Fitting a minibinder to a bacterial regulator

An arginine on a loop is the landmark of this site on the target, a predicted transcriptional regulator from bacteria. Beside the loop, helices present a tyrosine, a leucine and several polar side chains.

Target sequence: MNKPTEAELEILSLLWEMKEASVRQIHERLAETKETGYTTTLKIMQIMHAKGLLDRDDQSRSHIYRAKIKKGDTQKSLLKNLMTTAFGGSSKNLVMQALGQDNPSREELDEIRAFLDDLEQKKS

Starting binder, 74 residues: MNYDREGRRLLRRALRAAERRGEDVAETERNFDRFARRDPNFIRNLAELTRGSDDDSAVFHTLYEFYDYLFPGQ

Folding the sequences together gives this model.
């Protein structure tokens, strides 16, 4: 059972954005939008580490934390769901919409082309 | 500082961890005393945050997470 609480999701979201952070850095970000105590944040992050939601570095006197659950996996799941539910399973429409609104670089276009080539190869 | 049984236990754990890490033990004791004087809930919070852990390093790291908060830039 690794379902994060709402407070834990807030901390994960910050760590996905920040990559790594001390308790102080997380607390300062949380305090921008809500009243919360430093000790509360410290307690939650230590519990999150014990539950396996966070990794931490013990080399310094205080800990530096990182999210253990990757944001990218969540993005992939959301994208697949959106394609299925909102675009009728049409990856063409989704891709054309995304490319039309984003001005991809030449390098990005080459990577996209290579991906499409790989996909075509798998269709036999 | 005159600590109850739980406070003395936590102090000893922090000092053992400091010694094993090669940290300044006297400095660790001074900082423990500074926190206890500054925050009347320090011992209770430290005990709660390290409950169930037999690892003295947990006490040491938790102490210094308070230090970073209470004395920034030191």
């Amino acid at each position: 059972m690794n379902k994060p609480t709402e407070a834990e999701l807030e901390i994960l979201s910050l760590l996905w954005e920040m990559k790594e952070a001390s308790v102080r850095q997380i607390h300062e970000r949380l305090a921008e939008t809500k009243e919360t105590g430093y000790t509360t944040t410290l307690k939650i992050m230590q519990i999150m580490h014990a539950k396996g939601l966070l990794d931490r570095d013990d080399q310094s006197r205080s800990h530096i934390y990182r999210a253990k659950i990757k944001k990218g996996d969540t993005q992939k799941s959301l994208l697949k769901n959106l394609m299925t539910t909102a675009f009728g399973g049409s990856s063409k429409n989704l891709v054309m919409q995304a490319l039309g609104q984003d001005n991809p670089s030449r390098e990005e276009l080459d990577e996209i082309r290579a991906f499409l080539d790989d996909l075509e190869q798998k269709k036999s | 500082m005159n600590y109850d049984r739980e406070g003395r236990r936590l102090l000893r754990r922090a000092l053992r961890a400091a010694e094993r890490r090669g940290e300044d033990v006297a400095e660790t004791e001074r900082n423990f005393d500074r926190f206890a004087r500054r925050d009347p809930n320090f011992i209770r919070n430290l005990a709660e945050l390290t409950r169930g852990s037999d690892d003295d390093s947990a006490v040491f790291h938790t102490l210094y997470e308070f230090y970073d908060y209470l004395f920034p830039g030191q």

Every structure and outcome here reflects a computer model's view of the interface, and none is a laboratory measurement. Each design is made from the template, the best binder so far. Residues belong to the binder unless marked as the target's.

At the start, E23, E27, F60, H61 and Y64 surround that arginine, target R61. Helix 4 supplies most of the interface, with help from helix 3.

With E65→D, the binder is predicted to rank far above the template. The shorter acid on helix 4 gives up target Q46 and S62 but keeps its hydrogen bonds to target Y38 and H63 and its packing against target L42. Nearby, D68 trades a hydrogen bond to target S62 for a salt bridge with target R24, and Y64 meets target S62. Aspartate may let the helix settle more snugly. This design becomes the template.

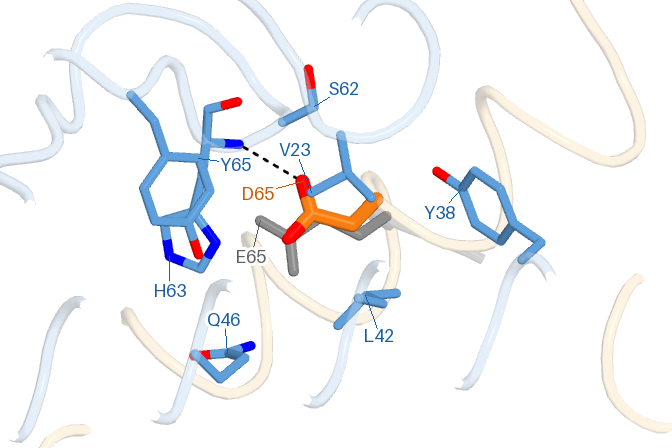
E65→D near target Y38, L42, Q46 and H63, with the old side chain gray, the new one orange and target residues blue. Here and below, any dashes link polar atoms that lie close in one sampled model; a bond that most other predictions lack is treated as absent in the text.

Set against the template, D4→S/D65→L is computed to be far worse. The binder can no longer be placed reliably. Loop residue D4 had no steady contact, so the likelier cause is leucine, whose side chain resembles aspartate in shape but cannot hydrogen-bond to target H63.

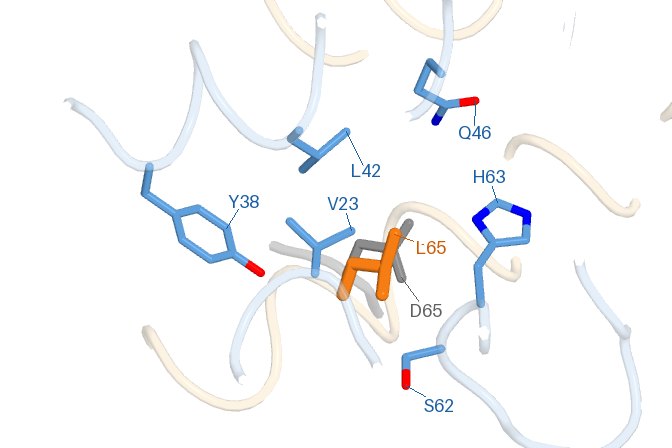
D65→L, overlaid on the earlier pose, near target Y38, L42 and H63.

For E27→D/Y69→I, predicted binding holds. The shorter acid on helix 2 still pairs with target R61. On helix 4, isoleucine keeps tyrosine's contacts with target H27 and Y38 and adds target R24, suggesting that this packing needs no ring. The template stays.

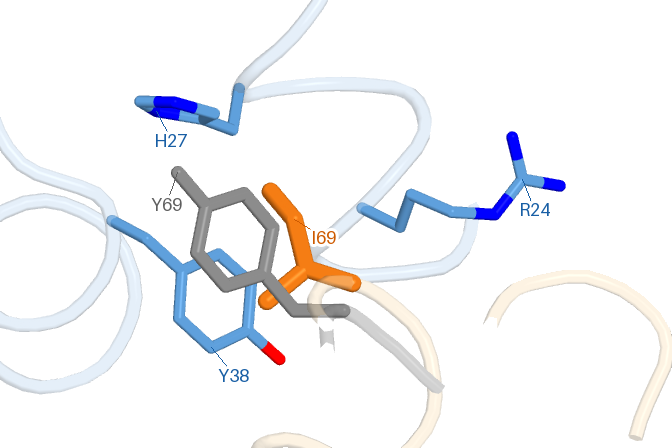
Y69→I beside target R24, H27 and Y38.

Introduced into the binder, S53→T leaves the expected affinity about the same. Neither small hydroxyl side chain makes a steady target contact from this loop, and the edit is not kept.

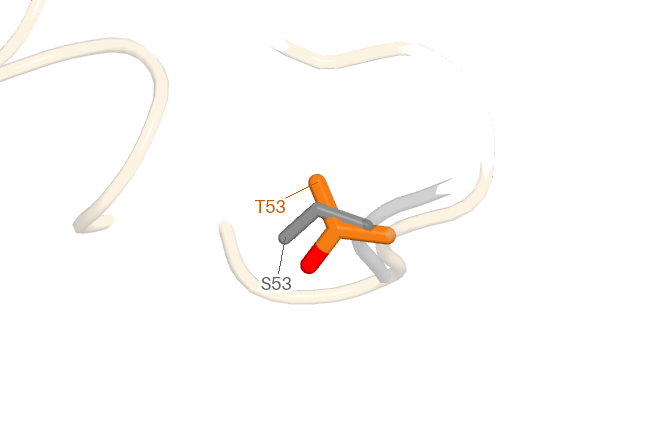
S53→T, with no target residue close enough to draw.

The modelled affinity with F60→I trails that of the template. On helix 4, phenylalanine lies against target R61, which isoleucine only grazes. Despite new contacts from H61 and D68, R21 loses hydrogen bonds to the target loop and E23 loses its salt bridge. A flat ring probably suits arginine's flat guanidinium group better than a branched chain does.

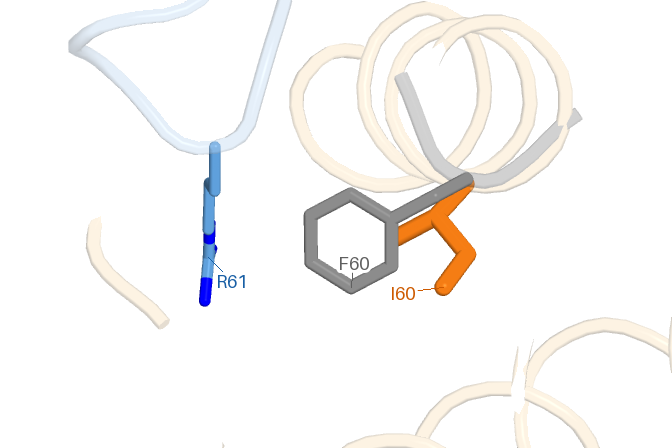
F60→I beside target R61.

With S57→A/Y67→K, the binder is predicted to rank below the template. Neither helix 4 position touches the target steadily, before or after. D68 exchanges its salt bridge with target R24 for a hydrogen bond to target S62, so the harm may be indirect.

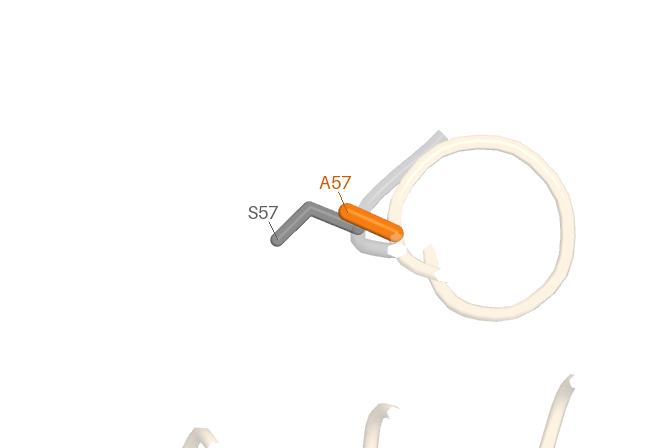
S57→A, with no target residue in range.

Compared with the template, Q74→E is computed to be about equivalent. The last residue of the chain finds no lasting partner as either amide or acid, and glutamine stays.

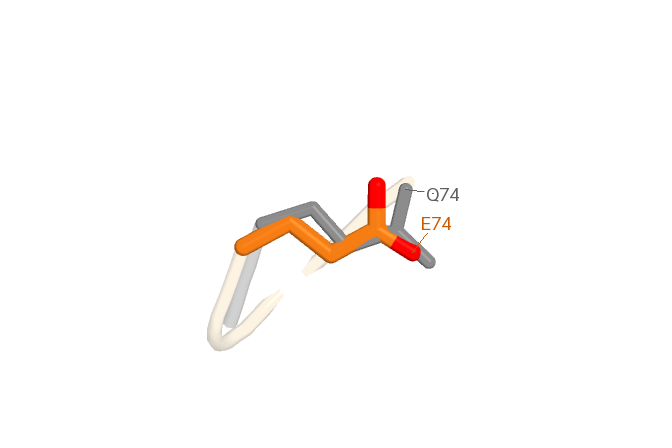
Q74→E, with no target residue near enough to show.

For L63→F/Y67→W, predicted binding improves. On helix 4, position 63 still has no steady target contact, while the new tryptophan just brushes target R61. That arginine gains a hydrogen bond from the Q74 backbone and loses its salt bridge to E23. The larger rings may support the helix, but the contacts do not clearly explain the gain. Both edits enter the template.

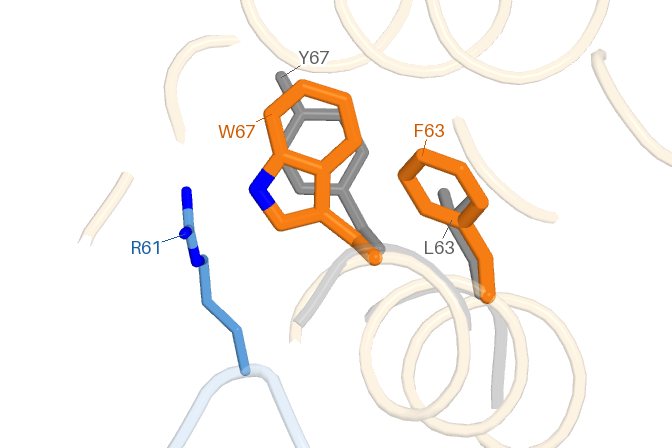
L63→F/Y67→W shown with target R61.

Introduced together, E27→N/D68→P severely compromise the expected affinity. Position 27 now only skims target R61, with either side chain. Proline at 68 rests against target R24 and Y38 but forfeits the salt bridge to that arginine, and Y64 leaves target S62. Both the lost charge and proline's tendency to distort a helix are plausible causes.

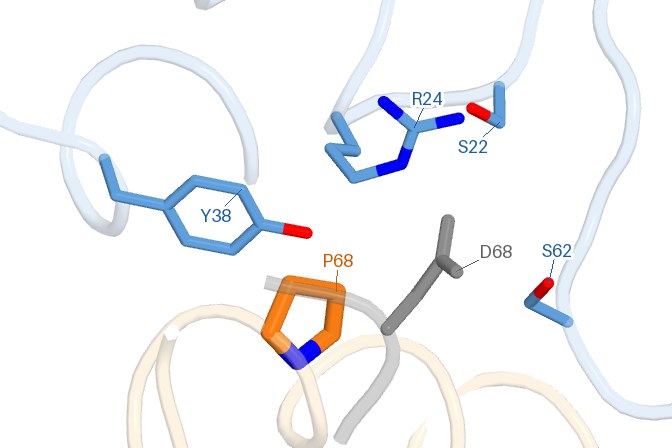
D68→P among target S22, R24, Y38 and S62.

The modelled affinity with L49→H/H61→F falls short of the template's. On helix 3, histidine keeps leucine's contacts with target L42, K43 and Q46 and adds target T39. On helix 4, phenylalanine preserves the packing of H61 but cannot make its hydrogen bonds to the backbone of target S60 and R61. D65 also loses part of its hold on target H63. The missing polar bonds may matter most, though neither edit is tested alone.

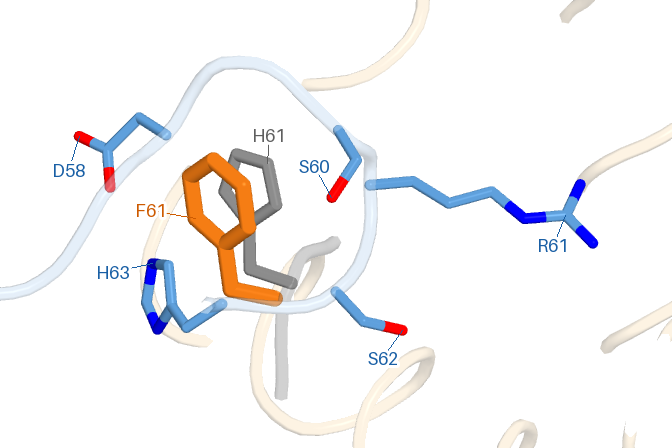
H61→F beside target D58, S60, R61 and H63.

With R21→Y/D65→G, the binder is predicted to rank far below the template, and no dependable arrangement of the complex emerges. From helix 1, R21 had hydrogen-bonded to the backbone of target D58, Q59 and S60, while D65 held target H63. The pair likely removes two anchors at once, and glycine may also loosen helix 4.

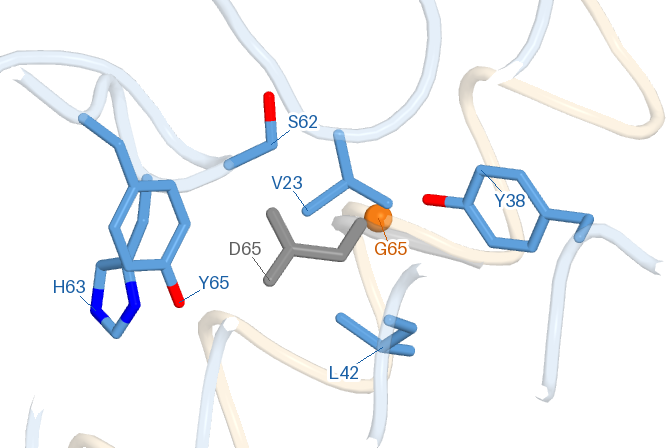
D65→G near target Y38, L42 and H63.

Against the template, Y64→R is computed to be far worse. Tyrosine lay against target R61 and S62. Arginine hydrogen-bonds to the backbone of target D58, S60 and R61, but R21 loses its bonds to target D58 and Q59. The newcomer may compete with R21 while bringing like charge close to target R61. New hydrogen bonds need not add up to a better interface.

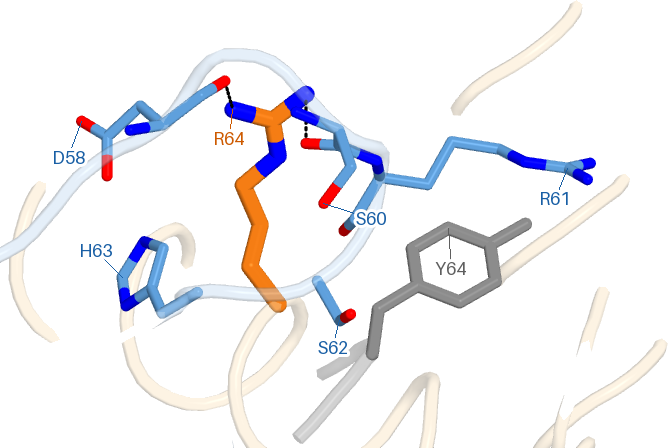
Y64→R beside target D58, S60, R61 and H63.

For E48→N/D65→Y, predicted binding worsens sharply, and the binder's placement becomes uncertain. The neutral amide on helix 3 cannot reproduce the E48 salt bridge to target K43, and tyrosine is probably too bulky for aspartate's place between target L42 and H63. Either edit could contribute.

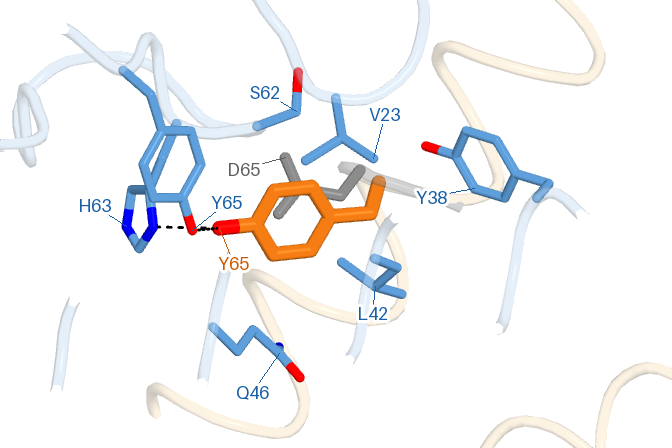
D65→Y near target Y38, L42, Q46 and H63.

Placed in the binder, E27→D/Y64→W greatly reduce the expected affinity. Position 27 remains marginal. Tryptophan still meets target R61 but replaces packing against target S62 with a backbone hydrogen bond, and E23 loses contact with target R61. Since an earlier template tolerated E27→D, suspicion falls on the larger ring, although these modest shifts hardly explain the size of the loss.

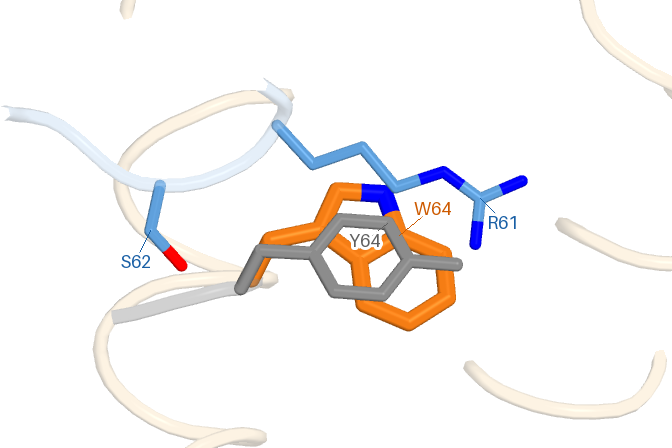
Y64→W beside target R61 and S62.

The modelled affinity with Y64→W/D65→H trails the template's. Here tryptophan keeps both of tyrosine's packing partners. Histidine retains the hydrogen bonds to target Y38 and the target H63 backbone, and reaches target V23 and S62, but loses the bond to the target H63 side chain. Its partial imitation of aspartate may explain why the complex keeps a defined pose.

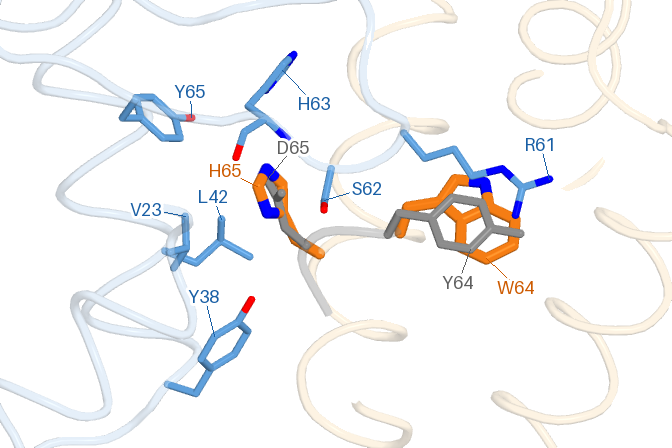
Y64→W/D65→H near target V23, L42, R61, S62 and H63.

With H61→S/T62→S, the binder is predicted to rank below the template. Position 62 keeps a hydroxyl and its hydrogen bond to target Q46. Serine at 61 still bonds to the target R61 backbone, but loses the bond to target S60 and the packing against target D58 and R61. The D68 salt bridge also goes. Together with the phenylalanine design, this suggests that position 61 needs both a ring and polarity.

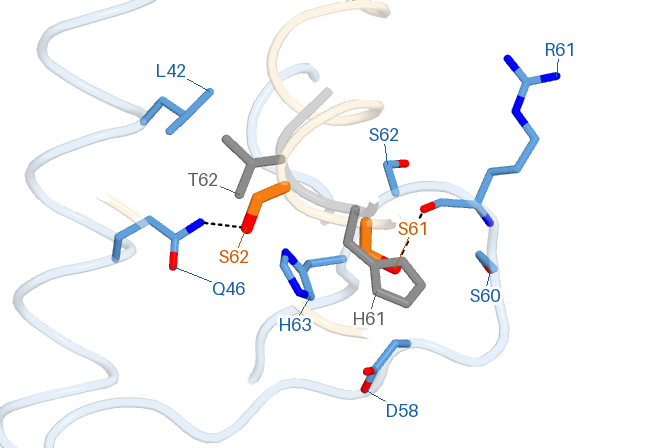
H61→S/T62→S near target Q46, D58, S60, R61 and H63.

Relative to the template, F35→V/Q74→R is computed to be better. Position 35 on helix 2 has no steady target contact in either form, and residue 74 loses its backbone hydrogen bond to target R61. The only new contact is N45 against target T39, which leaves the gain largely unexplained. Both edits are kept, and this design is the best overall, predicted to be far better than the start.

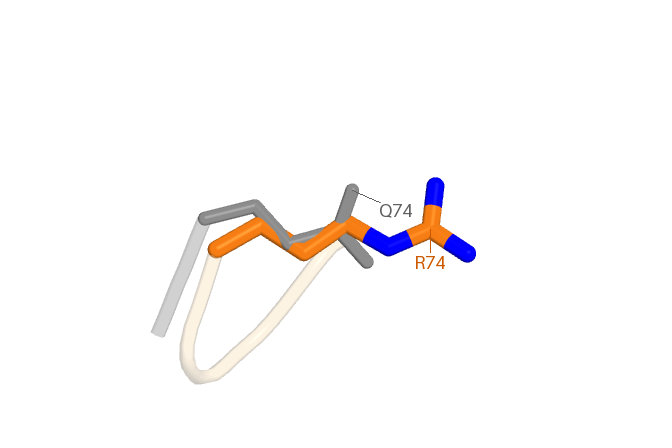
Q74→R, with no target residue close enough to draw.

The final binder, carrying F35→V/L63→F/E65→D/Y67→W/Q74→R: MNYDREGRRLLRRALRAAERRGEDVAETERNFDRVARRDPNFIRNLAELTRGSDDDSAVFHTFYDFWDYLFPGR

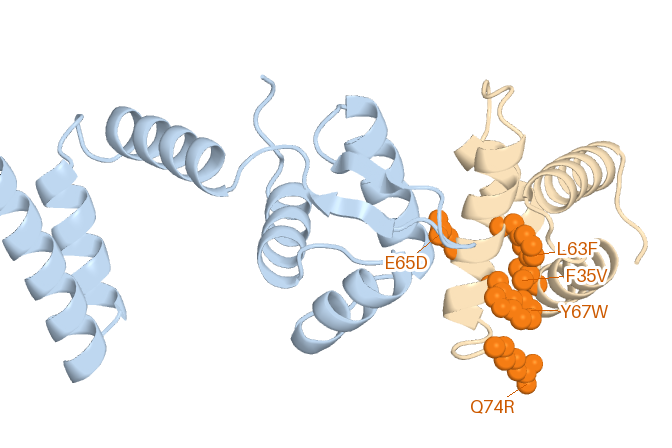
The final complex, with the target pale blue, the binder pale orange and side chains that differ from the start as orange spheres.

The predictions favor a binder that meets the target loop with closely fitted polar groups and rings. Position 65 does best as a short acid bonded to target H63, and position 61 as a histidine that both packs and hydrogen-bonds. F60 and Y64 flank target R61, while R21 holds the loop backbone. Against the target helices, the favored pattern is hydrophobic L49 and F66 on target L42, a hydroxyl at 62 for target Q46, a packing side chain at 69 for target Y38, and acids at 48 and 68 for target K43 and R24.

The predictions disfavor isoleucine at 60 and arginine at 64. With less certainty, because the edits come in pairs, they also disfavor tryptophan at 64, proline at 68, phenylalanine or serine at 61, and leucine, glycine, tyrosine or histidine at 65. Once these interface positions are satisfied, the further predicted gains come from positions with little direct target contact.